Shaping a minibinder for a fungal Rad21/Rec8-like domain

The starting design was a 72-residue minibinder with three helices. It laid its first and third helices against a largely helical target, a fungal Rad21/Rec8-like protein N-terminal domain-containing protein.

Target: MFYSESILLKKGPLAKVWLAAHWERKLSKANFLQANIETSVGAILGNDRPPMALRLSGQLLLGVVRIYSRKTRYLLEDCNEAIVKIKMVIFFFVR

Starting design: PSIPEIKERMGEALIEEYFEIADAYENGEISKEETLRRLKIIRKKLIIIFGKNSPVVKAMNAIIKQHEEEPQ

Structure prediction before any mutation:
């Protein structure tokens, strides 16, 4: 008997990863930045018995892609914001 | 779109290919050995997009390793 993603939805370290794969509800920037990708990868590597079905692992992989890409986007936005602030300081004091 | 958005879309397309492989395996259309071969091709593409040390590739490595260790 295969256990589906419904068991993972009730609890477990993968809930945020699964929500990112399946739910369009907006997660906050803080949630994405604090999402524990290492814990999620560790759960796929598995203390779980039995091993996850291949399709379920794919759904979790999709969540990892989305979380990682959103973390990267937020980091880029933070860097751009810092660059704008630096340019404003330079502009103000040049001349 | 931004580069992170482009990478996300490319990654999602590769995950769709992954699901096709998973369905073919579960439907008995391909062997486990052929499944792993195709998944390793997807991993190569994920490495190009996200880098070998990214959490995405680490997760894909874990999936492949788990299924390499199961009885054939």
């Amino acid at each position: 008997m295969f256990y589906s993603e419904s068991i993972l939805l009730k609890k477990g370290p993968l809930a945020k990863v699964w929500l990112a794969a399946h739910w369009e509800r907006k997660l906050s920037k803080a949630n994405f930045l604090q999402a524990n990708i290492e814990t999620s990868v560790g759960a796929i590597l598995g203390n779980d018995r039995p091993p996850m079905a291949l399709r379920l692992s794919g759904q979790l992989l999709l969540g990892v892609v989305r979380i990682y890409s959103r973390k990267t986007r937020y980091l880029l936005e933070d860097c751009n914001e810092a660059i704008v602030k630096i340019k404003m300081v330079i502009f103000f004091f040049v001349r | 779109p931004s580069i992170p958005e482009i990478k996300e879309r490319m990654g999602e397309a590769l995950i769709e290919e992954y699901f096709e492989i998973a369905d073919a395996y579960e439907n008995g259309e391909i062997s486990k050995e052929e499944t792993l071969r195709r998944l390793k091709i997807i991993r190569k593409k994920l490495i190009i997009i996200f880098g070998k040390n990214s959490p995405v590739v680490k997760a894909m490595n874990a999936i492949i390793k788990q299924h390499e260790e199961e009885p054939q």

Every structure and outcome here reflects a computed view of the interface, not a laboratory measurement. Target residues are labelled as such, and all others belong to the binder.

In the middle of the interface, I15, Y18, V56 and I63 covered a mostly hydrophobic surface around target G58, L61, L62 and V65. Alongside them, E12 and D23 formed salt bridges with target R66 and R55, respectively. Each mutant was built on, and compared with, the best design so far, called the parent.

Relative to the parent, E12->W + A22->Y + D23->Q was predicted to bind far worse. The mutant had no reliable bound pose. It gave up both acidic partners of those arginines and put a large ring where a small alanine had met target L54, and either could have hurt.

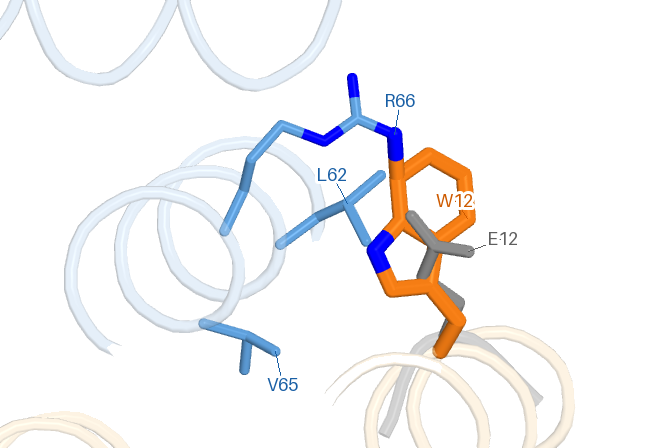
E12->W is shown near target L62, V65 and R66, with the old side chain gray, the new one orange and target residues blue. Throughout, dashed lines are the polar contacts of just the one model drawn; a bond that most other predictions lack is treated as absent in the text.

S54->W + M60->Y, placed in the parent, seemed unfavorable to predicted binding. W54 kept the loop's contact with target Y68, and Y60 leaned more fully on target L61. Helix 1, however, lost close contacts with target L62, R66 and R73 despite gaining polar ones, so the added bulk may have shifted the binder.

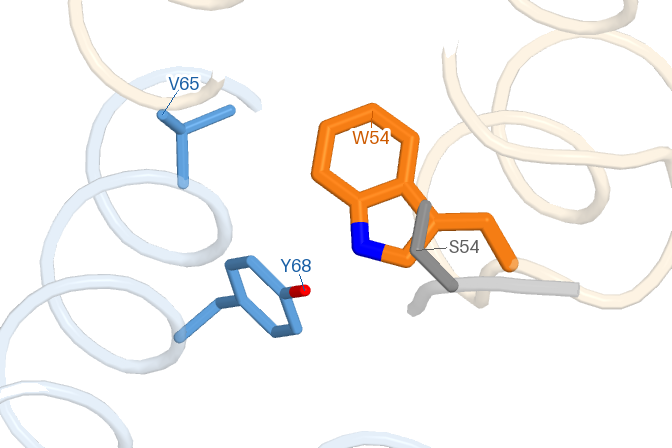
S54->W is shown beside target V65 and Y68.

E12->L + L39->F disfavored binding in the model. L12 still touched target L62, and F39 reached further onto target L54. Leucine cannot form the salt bridge to target R66, a loss that may have outweighed the extra hydrophobic contact.

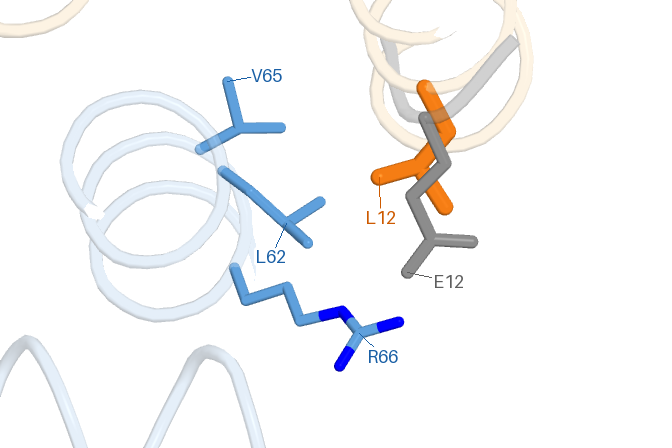
E12->L is shown with target L62, V65 and R66.

Compared with the parent, E8->F + L39->W + K58->R was expected to bind far worse. E8 had rested against target R66 and S69, a polar spot that may suit phenylalanine poorly. The mutant could not be placed with confidence, leaving no new contacts to explain the result.

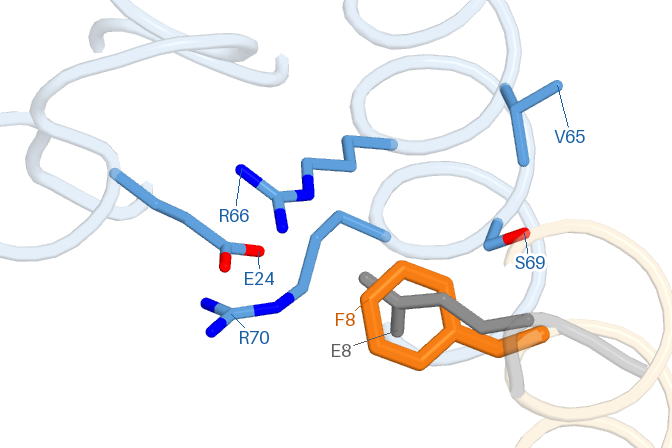
E8->F is shown near target E24, R66 and S69.

I15->M + A59->W + E70->Y appeared inconsequential for predicted binding. Where A59 on helix 3 had only grazed the target, tryptophan nestled among target S40, V41, L60, L61 and V64. M15 added target G58, and Y70 stayed on target P51. The broader contact brought no clear benefit, and the parent was retained.

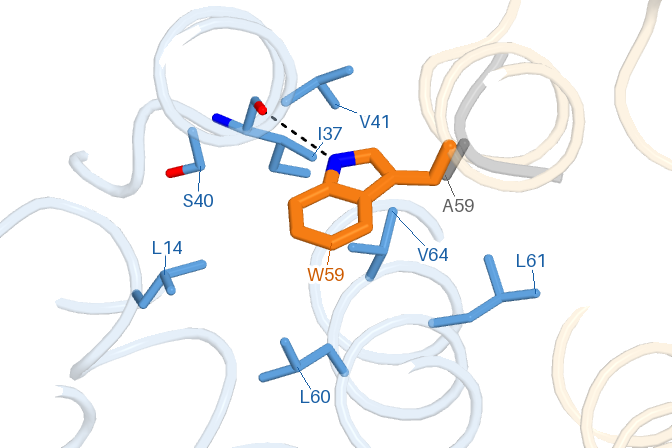
A59->W is shown among target S40, V41, L60, L61 and V64.

G11->N + A62->G had a neutral influence on modelled binding. N11 made fuller contact with target V65, while G62 surrendered most of alanine's contact with target I44 and L45. The effects may have cancelled, or both may have been small. Neither edit was kept.

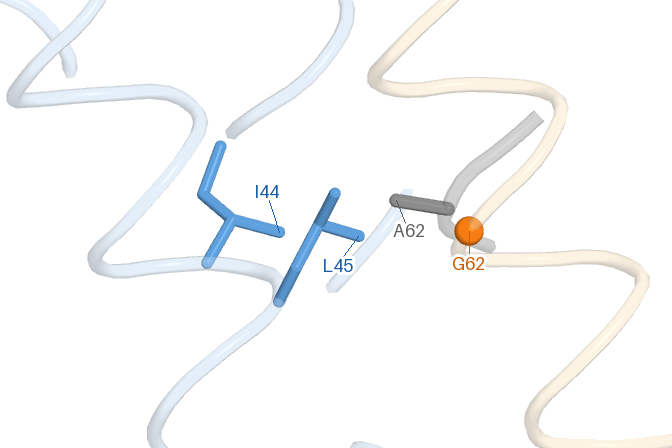
A62->G is shown next to target I44 and L45.

Against the parent, Y18->R + D23->T + V56->E was predicted to bind far worse. No dependable pose emerged. Y18 had lain against target L54 and G58, and V56 against target V64, V65 and Y68. Burying charges on such nonpolar surfaces is usually costly, and losing the salt bridge to target R55 may have added to the damage.

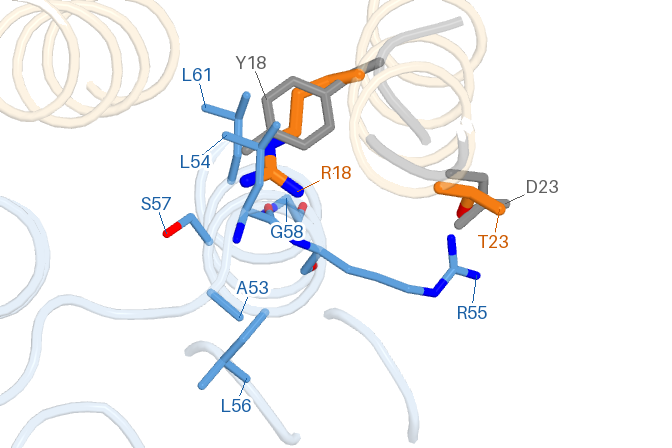
Y18->R + D23->T is shown laid onto the parent's pose, near target L54, R55, G58 and L61.

Y18->F + A59->F + Q66->K seemed to make little difference to computed binding and was set aside. Without the tyrosine hydroxyl, F18 lost hydrogen bonds to the backbone of target L54 and G58, but it added contact with target S57 and L61. F59 filled much the same space as tryptophan had, and K66 traded target P51 for a backbone hydrogen bond to target G46.

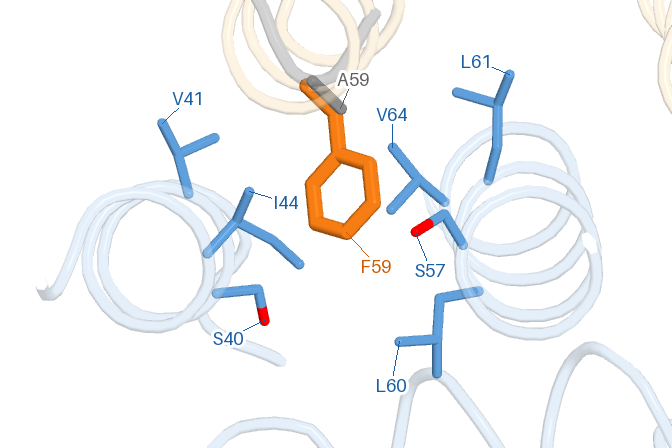
A59->F is shown among target V41, I44, L60, L61 and V64.

Y18->H + D23->E + I63->Y worked against predicted binding. H18 and Y63 both hydrogen-bonded to target S57, but Y63 abandoned isoleucine's contact with target L61. E23, despite keeping the charge, lost the salt bridge to target R55. The new hydrogen bonds apparently did not repay those losses.

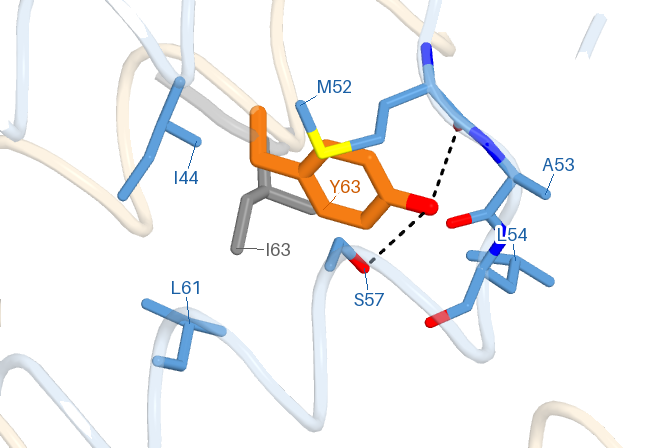
I63->Y is shown with target M52, L54, S57 and L61.

Relative to the parent, E8->Q + F19->L + Q66->N was predicted to bind better. Q8 stayed against target R66 and S69 and gained a hydrogen bond to target E24, plausibly because an amide can donate one where a carboxylate would be repelled. The smaller L19 kept target R55 and G58 while releasing target Q59, and N66 only skimmed the surface. No single edit can take the credit, and all three went into the new parent.

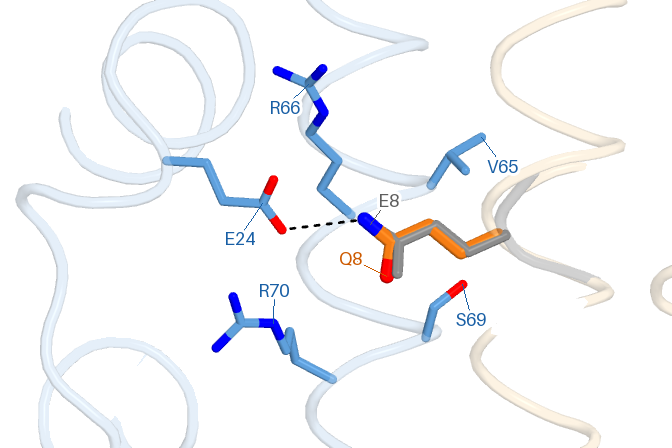
E8->Q is shown near target E24, R66 and S69.

In this parent, E12->F + E26->D + L39->F looked unfavorable to modelled binding. F12 spread across target L62, V65 and R66, but the salt bridge vanished, as did the hydrogen bond from Q8 to target E24. D26 made no lasting contact, and F39 met target L54 as leucine had. The lost polar pairings are a plausible cause.

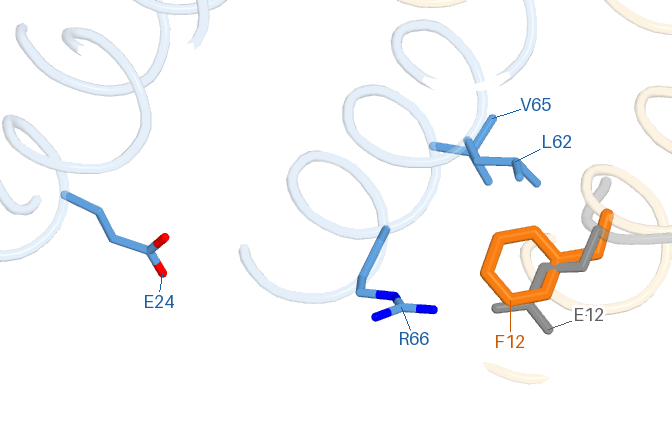
E12->F is shown with target E24, L62, V65 and R66.

Y18->M + E70->M favored predicted binding. M18 gave up tyrosine's backbone hydrogen bonds but stayed against target G58 and L61, while M70 kept target P51 and lost a salt bridge to target R49. Meanwhile, I63 regained contact with target L61, and N66 hydrogen-bonded to the backbone of target I44. The flexible methionines may have let helix 3 settle more closely. This mutant became the parent.

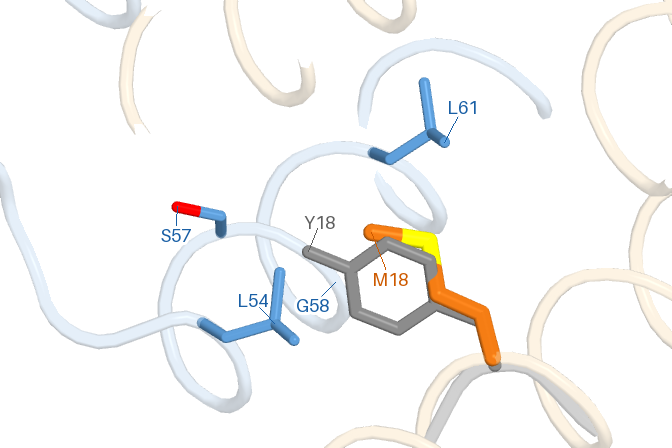
Y18->M is shown beside target L54, S57, G58 and L61.

Compared with that parent, L19->F + A59->F + H67->L was expected to bind worse. F19 recovered target Q59, F59 again lodged near target V41 and L61, and L67 found no stable partner. However, M18, M60 and I63 lost their respective contacts with target G58, L61 and I44, suggesting that the rings displaced useful neighbors.

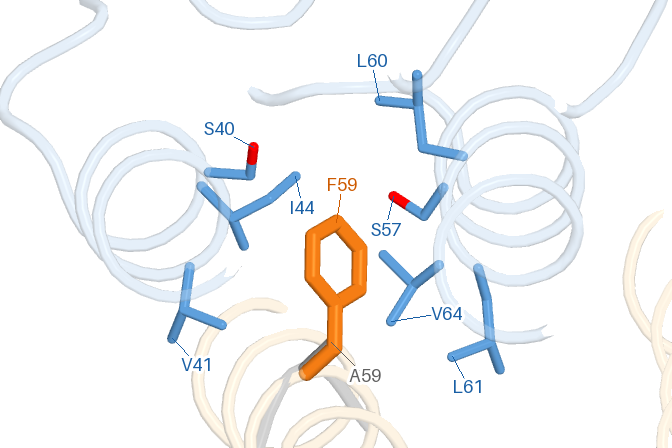
A59->F is shown with target S40, V41, I44, L61 and V64.

M18->F + V56->I + K58->Q appeared detrimental to computed binding. I56 added target V64, and Q58 remained peripheral. F18 touched target L54 in place of target L61, which M60 also lost, so thinner coverage of that central leucine may explain the drop.

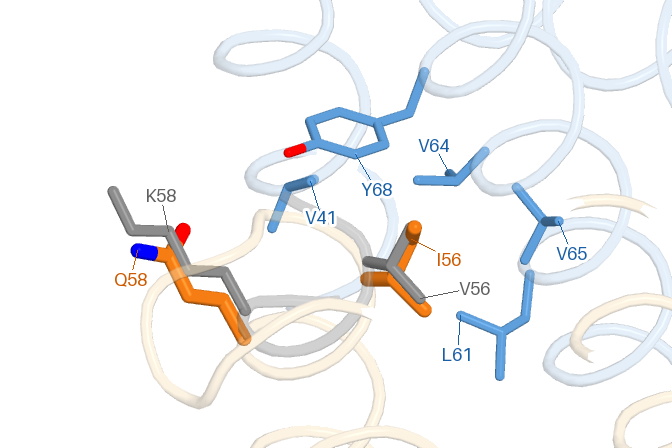
V56->I + K58->Q is shown near target V41, V64, V65 and Y68.

E12->D + L19->I + S54->A strongly disfavored binding in the model. D12 preserved the salt bridge to target R66, and I19 added target Q59. Both A54 and V56 lost target Y68, and helix 3 also shed contacts with target I44 and L61. That side may have loosened, though the contacts hardly explain so large a fall.

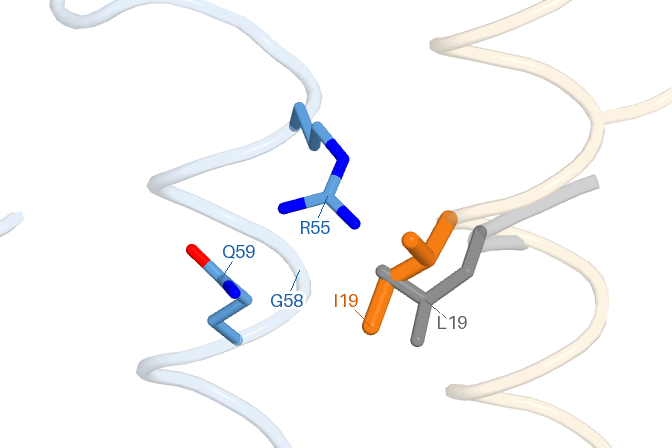
L19->I is shown beside target R55, G58 and Q59.

Relative to the parent, P4->L + A62->L + I63->A was predicted to bind far worse. L4 and L62 kept the partners of the residues they replaced, but A63 retained little of isoleucine's contact with target I44, S57 and L61. N66 also lost its hydrogen bond to target I44. A gap in the hydrophobic center is a likely contributor.

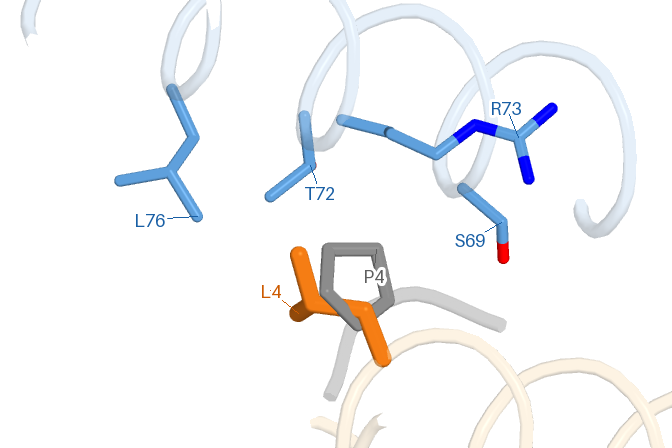
P4->L is shown with target T72, R73 and L76.

The best design overall carried E8->Q + Y18->M + F19->L + Q66->N + E70->M. It had a confidently modelled interface and was predicted to bind far better than the start.

Final design: PSIPEIKQRMGEALIEEMLEIADAYENGEISKEETLRRLKIIRKKLIIIFGKNSPVVKAMNAIIKNHEEMPQ

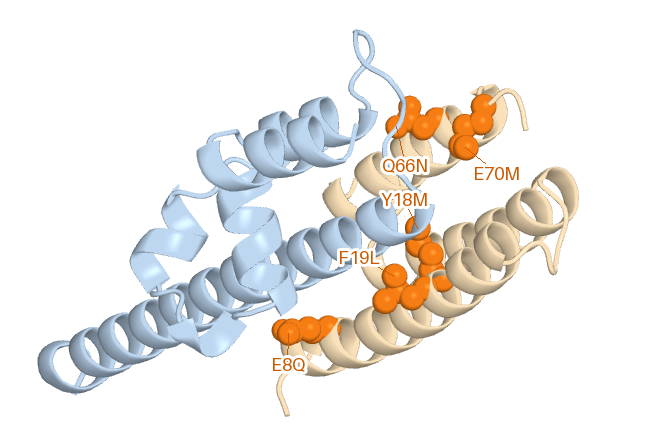
The whole final complex is shown with the target pale blue, the binder pale orange and side chains that differ from the start as orange spheres.

For this target, the predictions favor a center of medium-sized hydrophobic side chains: I15, M18, M60 and I63 around target L61, with L19 over target G58. Around it, F50, S54, P55 and V56 hold target Y68, N66 offers an amide to the backbone of target I44 and L45, and M70 meets target P51. Along helix 1 they favor matched polar partners, with Q8 for target E24 and the acidic E5, E12 and D23 for target R73, R66 and R55, respectively.

Because the edits came in groups, each preference is an inference. Still, the predictions argue against replacing E12 or D23, putting charges at binder positions 18 and 56, or shrinking I63. They also give no reason to put a large ring at binder position 59, which repeatedly added contacts in mutants whose predicted binding was no better.